Q: How can a small helical protein grip a surface crowded with aspartates and glutamates, with a few hydrophobic side chains among them? The target is a DUF3291 domain-containing protein from Alphaproteobacteria.

Target sequence: MPLALYTFGQFIEPADDEANDGFRDLAAEIFRAADDTGGLLARSGFDLDEASASAWGEEVFPRFYDNRGDGWVPATLSLWDSIEASFAFTYSGLHAQALRRRREWFREGNWPPLVMWWLPNDERGTTWSEGVKRYEHLHDFGASPFAFTFKEPFNFEGKPMKIDKERARQLRAATALSVQRASA

Starting minibinder, 89 residues: SPEPMTKEVARRLLRQLRRLVEESGDSPLVIQYAYEIMYRLRKFAKGIPKEKVERLVQGLREAGRAIARGASREEAVAMVEEIQRILEE

In silico complex, binder last:
Amino acid sequence: MPLALYTFGQFIEPADDEANDGFRDLAAEIFRAADDTGGLLARSGFDLDEASASAWGEEVFPRFYDNRGDGWVPATLSLWDSIEASFAFTYSGLHAQALRRRREWFREGNWPPLVMWWLPNDERGTTWSEGVKRYEHLHDFGASPFAFTFKEPFNFEGKPMKIDKERARQLRAATALSVQRASA
Amino acid sequence: SPEPMTKEVARRLLRQLRRLVEESGDSPLVIQYAYEIMYRLRKFAKGIPKEKVERLVQGLREAGRAIARGASREEAVAMVEEIQRILEE
Repeated sequence: MPLALYTFGQFIEPADDEANDGFRDLAAEIFRAADDTGGLLARSGFDLDEASASAWGEEVFPRFYDNRGDGWVPATLSLWDSIEASFAFTYSGLHAQALRRRREWFREGNWPPLVMWWLPNDERGTTWSEGVKRYEHLHDFGASPFAFTFKEPFNFEGKPMKIDKERARQLRAATALSVQRASA
Repeated sequence: SPEPMTKEVARRLLRQLRRLVEESGDSPLVIQYAYEIMYRLRKFAKGIPKEKVERLVQGLREAGRAIARGASREEAVAMVEEIQRILEE
């Protein structure tokens, strides 16, 4: 059962503003780090040489999006084989660095930073529209098996669970060792 | 390391942007793509005069903003074609 993770943020400055360059600098490295993270099955984003949106359907944004004429804000969609893998990625390395600096680029507001859900019925993919649906449901009704967070996680059977912190640490350690060997 | 943004790379990416505009029109993907080219021109340009880089960046900003405000597909294509022409000057 793949675990989906959808993230949404809104820039302080318009999306095309140079103020966001620090975020773009890190985002490129974060995407590369995600690709090396154990348990990543798929992610949104594109190589500029191989742009394609069709794998995730038409990109749409939550109702919270304030379109100030720039037409785009950063959102991501990814699939993971476990919640521990997505947790290990989210709170370590370059992504943790981006979280610490988020106030440089992103507005604070009354909307969730992310949402997770398990794909139903052996489905292997999801869409931006499904992500927005789950995200808004999380905001409107709180955490549930349909839409949840790392604070209130649910397993694929829809039961409350605890994140296995030791497994998350092992996934982080394995990724770091693999990078070291590639660099040697 | 990101590939240097040479004239040849920029030409390839602008051709892709034009294709995305023709296929997807006002999709947020098209807008994102324009802004990513813009970012790479600012940060990684190689062998393109600085004054031309500034004109390309401004053209991409204007195209992205026009698409975001509902420019027609034909208008957006024309804007990308102007950017392509600037590159080849």

A: Carboxylates are costly to strip of water unless they receive positive charges or hydrogen bonds, while hydrophobic groups favor close cover. The starting binder approaches mainly through helix 2, flanked by helices 1 and 3. All structures and binding effects here are computed predictions, not experimental results. Each mutant is compared with the parent, the best design so far.

Q: What does I31H/Y39R/R65K/A68N do to the binder?

A: Predicted binding is much weaker, with no reliable pose. In the parent, I31 touches target G71 and W72, Y39 lies along target D21 and R24 and hydrogen-bonds to D25, and R65 and A68 meet target D16 and D70, respectively. Arginine at 39 might repel target R24, but the replacements cannot be separated.

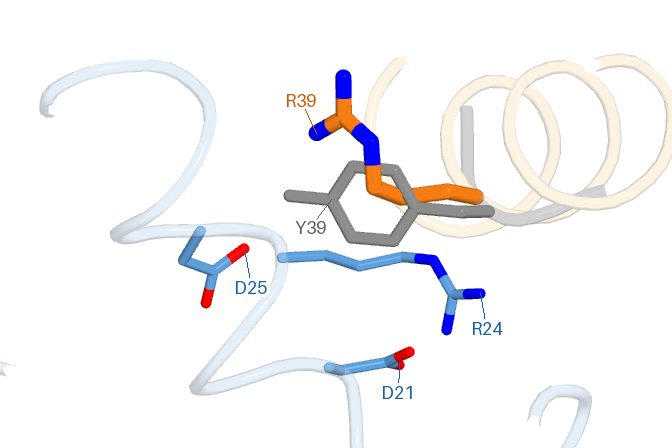
Y39R is overlaid on the parent's pose near target D21, R24 and D25, with old side chains gray, new ones orange and target residues blue. Each close-up shows one of several predicted models, with close polar atoms joined by dashes; the text counts only contacts that most of the models share.

Q: And Q16R/P28A/Q32E/M38A?

A: It is predicted to be harmless, and the parent stays. R16 still bonds to the target D49 backbone, A28 still touches target E59 and F61, and E32 keeps the hydrogen bond to target W72. A new bond from binder D26 to the target E59 backbone may offset E32's nearness to that acid and the loss of M38's contact with target D16.

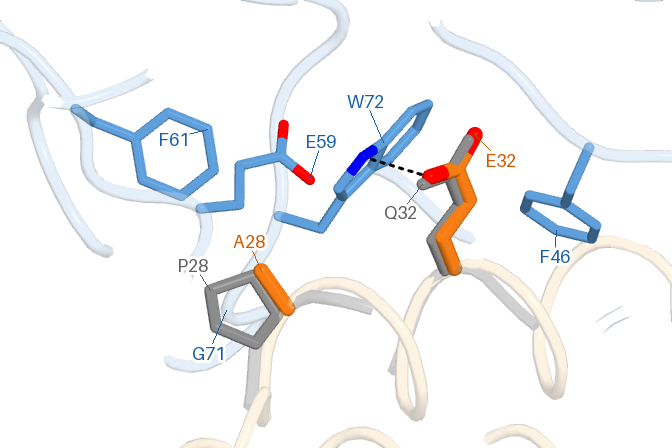
Q32E and P28A are shown with target F46, E59, F61 and W72.

Q: How does E3P/R61M/R65M fare?

A: Much weaker binding is predicted, and no convincing complex forms. Binder E3 has no lasting contact, but both helix 3 arginines form salt bridges with target D16. Methionine offers length without charge, probably leaving that carboxylate unpaired.

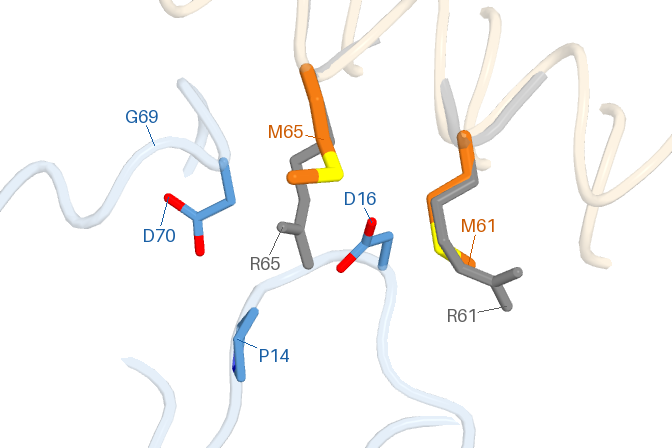
R61M and R65M are overlaid on the parent's pose near target D16 and D70.

Q: What about L20R/Q32Y/Y35L?

A: This is predicted to be very harmful. Y32 covers target F46 and W72 but drops the hydrogen bond to W72. L35 lacks the hydroxyl that reaches the target D70 backbone, and binder R61 loses its salt bridge. Position 20 stays marginal. Hydrophobic cover alone seems insufficient.

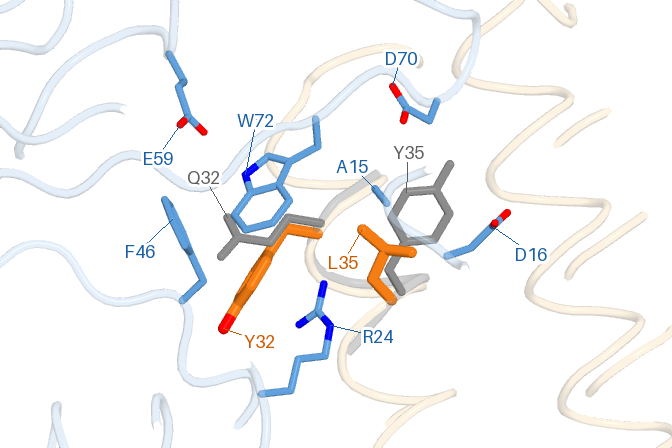
Y35L and Q32Y appear with target A15, D16, F46, D70 and W72.

Q: What happens with I31T/Q32R/Y33F/M38L?

A: Predicted binding is weaker. F33 gives up Y33's contacts with target F46, L48 and A51, including a backbone hydrogen bond. The smaller T31 no longer reaches target W72, R32 touches that ring without hydrogen bonding, and L38 only grazes target D16.

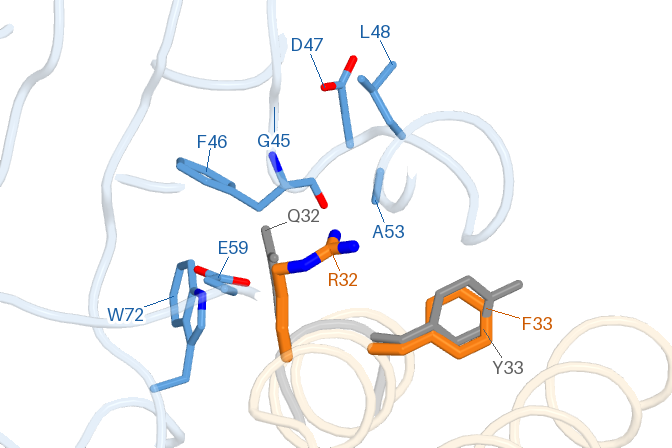
Q32R and Y33F are drawn with target F46, L48 and W72.

Q: And P2F/G25N/Q32R?

A: Predicted binding is stronger, and this becomes the parent. R32 stays against target F46 and W72 while bonding to the target backbone at G45 and D47, as suits a long hydrogen-bond donor. F2 adds contact with target A28, N25 brushes target E58, and binder D26 engages target E58 and E59, though binder R12 loses its salt bridge. Q32R also appears in the previous mutant, so its setting evidently matters.

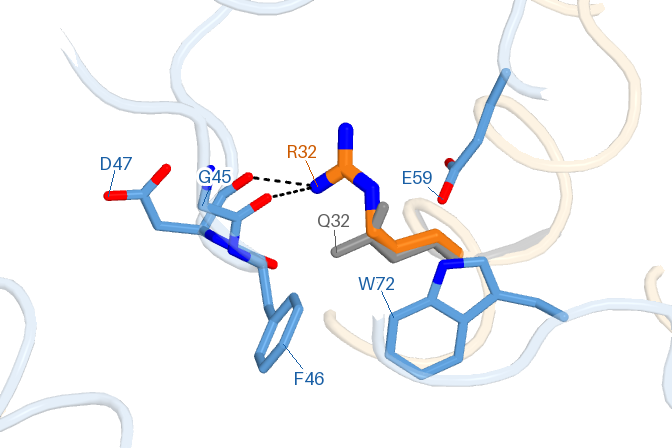
Q32R is shown among target G45, F46, D47 and W72.

Q: What does S27P/P28A/M38L/K43R do?

A: It is predicted to be helpful, so these replacements are carried forward too. R43 keeps lysine's salt bridge with target D25 and also reaches D21. A28 preserves contact with target E59 and F61, while P27 and L38 only skim the target. Proline may steady the start of helix 2, but no replacement can be credited alone.

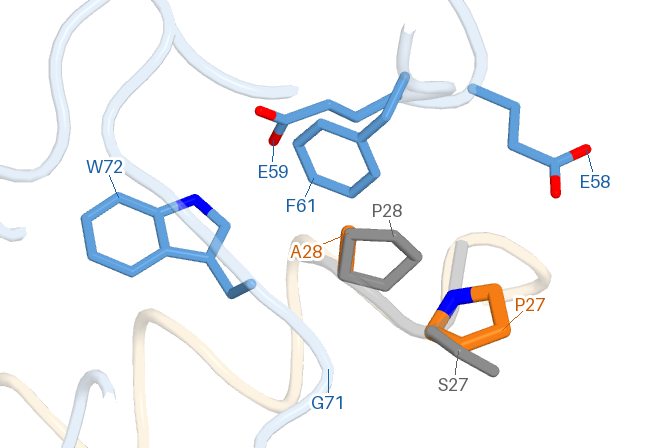
P28A and S27P appear beside target E58, E59 and F61.

Q: How about R32H/E36T/Y39S?

A: Predicted binding is far weaker. H32 loses the bond to the target G45 backbone and the salt bridge that R32 makes with target E59 in this parent. T36 cannot pair with target R24, and S39 trades tyrosine's broad contact for a hydrogen bond to target D21. Shorter side chains apparently lack the reach.

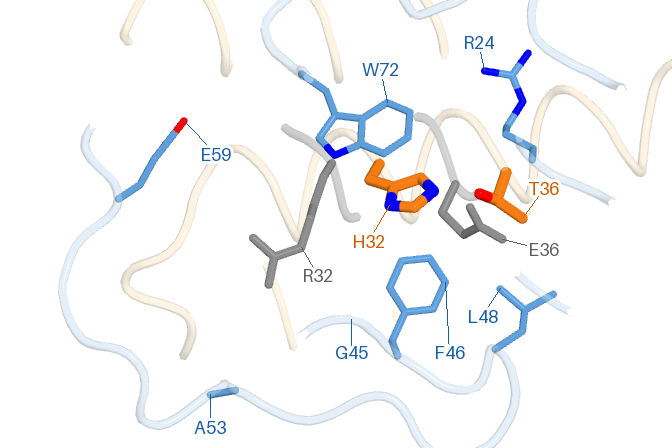
R32H and E36T are shown with target R24, G45, F46 and E59.

Q: And Y35I/E36L/L38R/R61E?

A: The set is predicted to be very harmful, leaving no dependable pose. It removes Y35's bond to the target D70 backbone and E36's salt bridge with target R24. E61 would face target D16 with like charge, and arginine at the peripheral position 38 does not rescue the design.

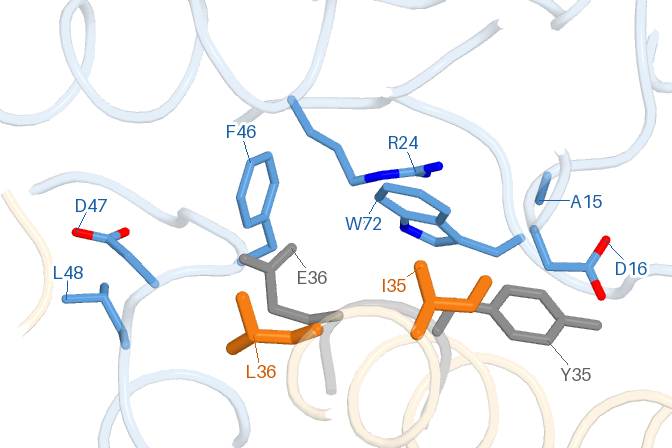
Y35I and E36L are drawn with target D16, R24, L48 and W72.

Q: What comes of Q16Y/R32W/F44I?

A: Much weaker binding is predicted. W32 touches target R24, F46 and W72 and bonds to the F46 backbone, but cannot pair with target E59. Binder D26 loses its backbone bond there and sits near that like charge. Y16 gains target A51, while I44 loses a faint contact. Aromatic bulk seems a poor substitute for charge.

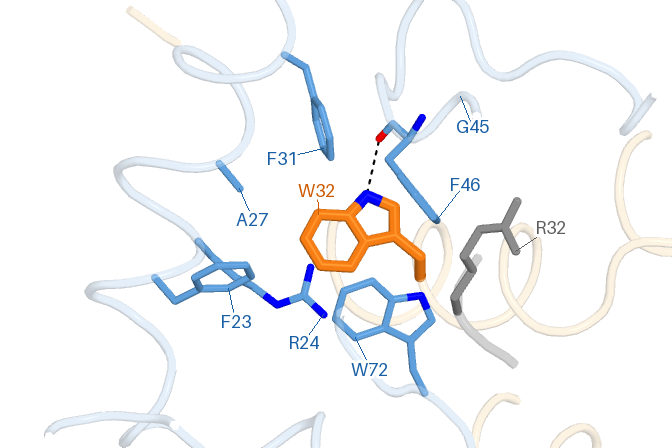
R32W is shown among target R24, G45, F46 and W72.

Q: What about S1Y/Y33F/Y35H/R43K?

A: Predicted binding is again much weaker. H35 hydrogen-bonds to target W72 but leaves D70, and K43 keeps target D25 but leaves D21. F33 still touches target L48, and the backbone bond at position 1 shifts from target E29 to target R32. The losses at 35 and 43 are plausible causes.

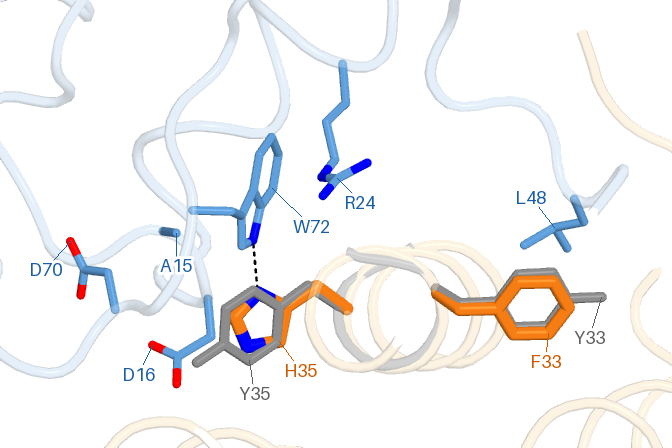
Y35H and Y33F appear with target D16, L48, D70 and W72.

Q: And S1R/F44K/R61E?

A: This is predicted to be very harmful, with no trustworthy placement. In the parent, S1 bonds to target E29 through its backbone and F44 is marginal. The likelier cause is E61 turning attraction to target D16 into repulsion, consistent with the other mutants that remove R61.

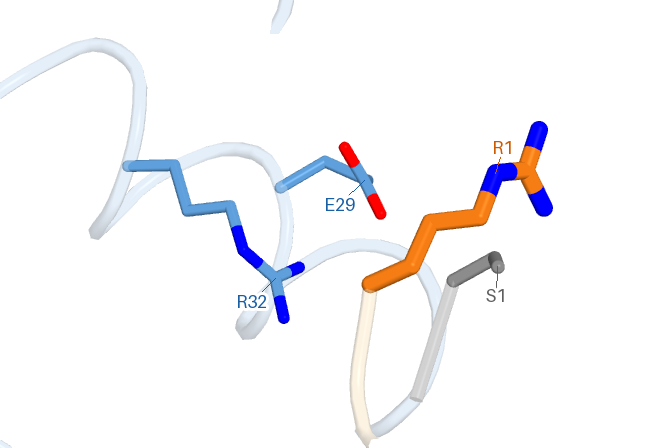
S1R is overlaid on the parent's pose near target E29 and R32.

Q: How does S1T/N25D/L38Y fare?

A: Predicted binding is weaker. T1 loses the bond to target E29, and binder D25 brings negative charge near target E58. Yet Y38 gains a bond to the target D16 backbone, and binder R42 and R43 add salt bridges, so the contacts do not clearly explain the result.

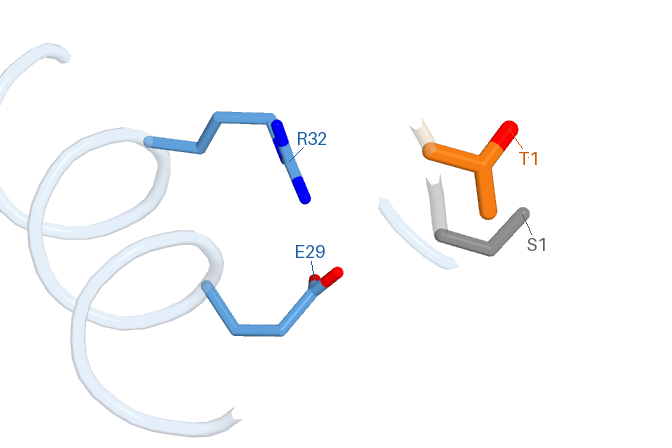
S1T is shown beside target E29 and R32.

Q: What does D26N/A28V/F44N/R65K do?

A: It is predicted to be harmful. N26 loses the bond to the target E59 backbone, K65 keeps target D16 but releases D70, and N44 has no lasting contact. V28 gains target W72, but binder F2, L13 and R19 lose their partners, suggesting a shifted fit.

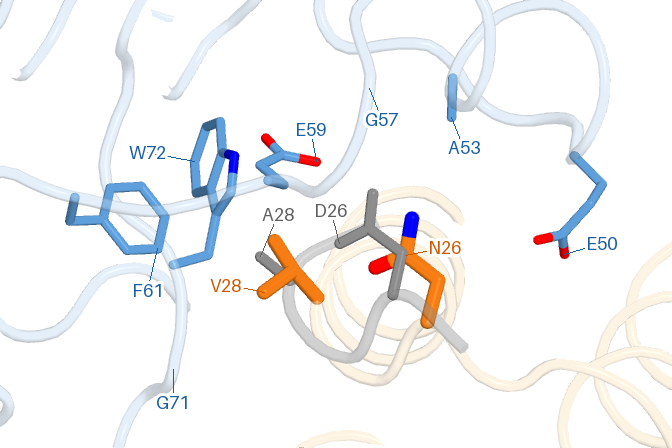
A28V and D26N are drawn with target E50, E59, F61 and W72.

Q: And S1E/I31V/Y39R/R42K?

A: Far weaker binding is predicted, without a credible pose. The replacements touch the parent's links from S1 to target E29, I31 to target G71, and R42 to target E18 and D21. Y39R again accompanies a lost pose, hinting that a ring suits the spot beside target R24 better than a positive charge.

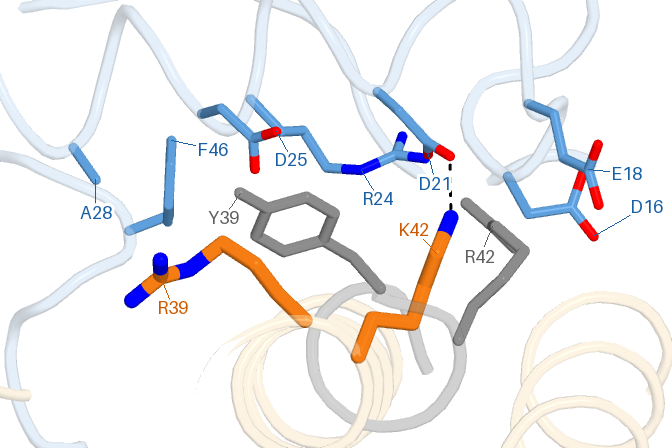
Y39R and R42K appear with target E18, D21, R24 and D25.

Q: What about L13K/R43E/A68F?

A: It is predicted to be very harmful, and the placement is uncertain. K13 would put charge against target L48, E43 would face the acidic target D21 and D25, and F68 might crowd target D70. Any of these could be responsible.

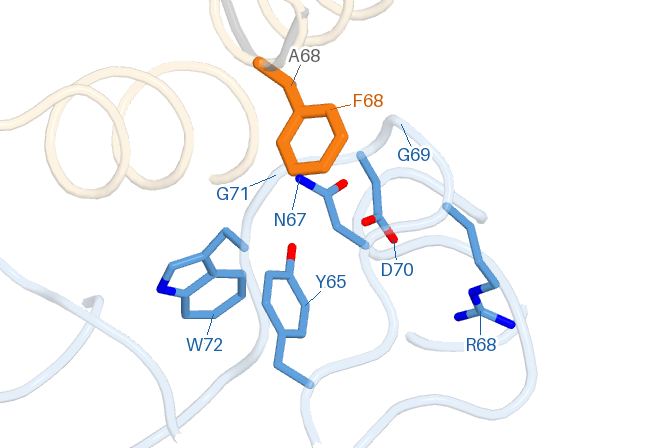
A68F is overlaid on the parent's pose near target G69, D70 and G71.

Q: And A28V/I31T/Y33F/R40A?

A: Predicted binding is weaker. V28 adds target W72, while T31 and F33 keep target G71 and L48, respectively. A40 loses contact with target L48, suggesting that arginine's long stem provides useful cover.

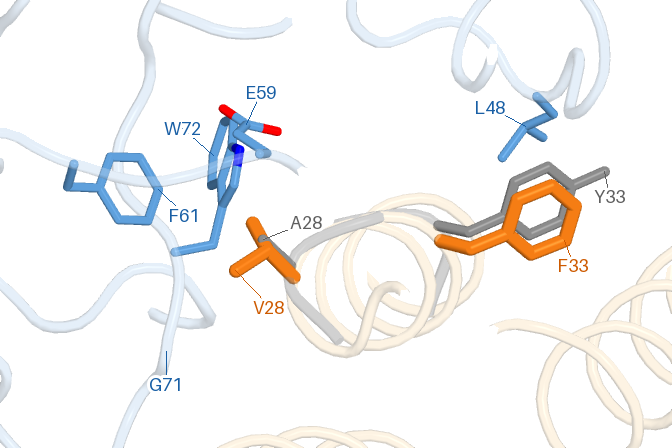
A28V and Y33F are shown with target L48, E59, F61 and W72.

Q: Which design is best overall?

A: The one carrying P2F/G25N/S27P/P28A/Q32R/M38L/K43R, which has a confidently modelled interface and stronger predicted binding than the start.

Final sequence: SFEPMTKEVARRLLRQLRRLVEESNDPALVIRYAYEILYRLRRFAKGIPKEKVERLVQGLREAGRAIARGASREEAVAMVEEIQRILEE

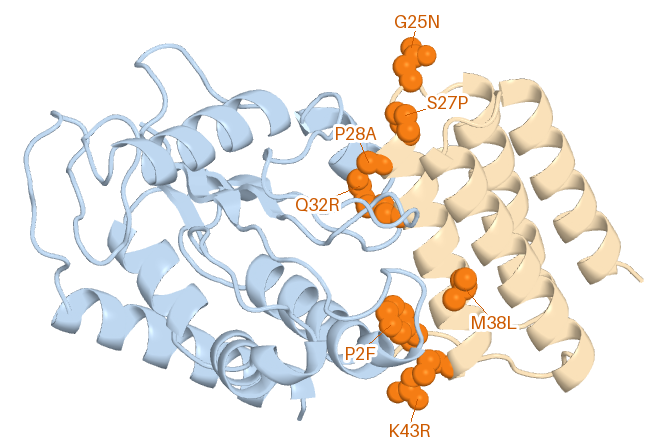
The final complex shows the target in pale blue and the binder in pale orange, with changed side chains as orange spheres.

Q: What does this target want from a binder?

A: The predictions favor arginines facing its acids: binder R61 and R65 at target D16, and R42 and R43 at target D21 and D25. At binder position 32, they favor a long, positive donor that covers target F46 and W72 while reaching the G45 backbone and E59. Binder tyrosines 35 and 39 combine broad contact with hydrogen bonds, and binder E36 pairs with target R24. Binder L13, Y33 and R40 cover target L48, while binder F2 and D26 extend the rim.

They disfavor acids at binder 43 or 61, arginine at 39, shorter side chains at 32, 35, 36 or 39, and bulk in place of polar bonds. Since every mutant combines replacements, each single-position preference remains an inference.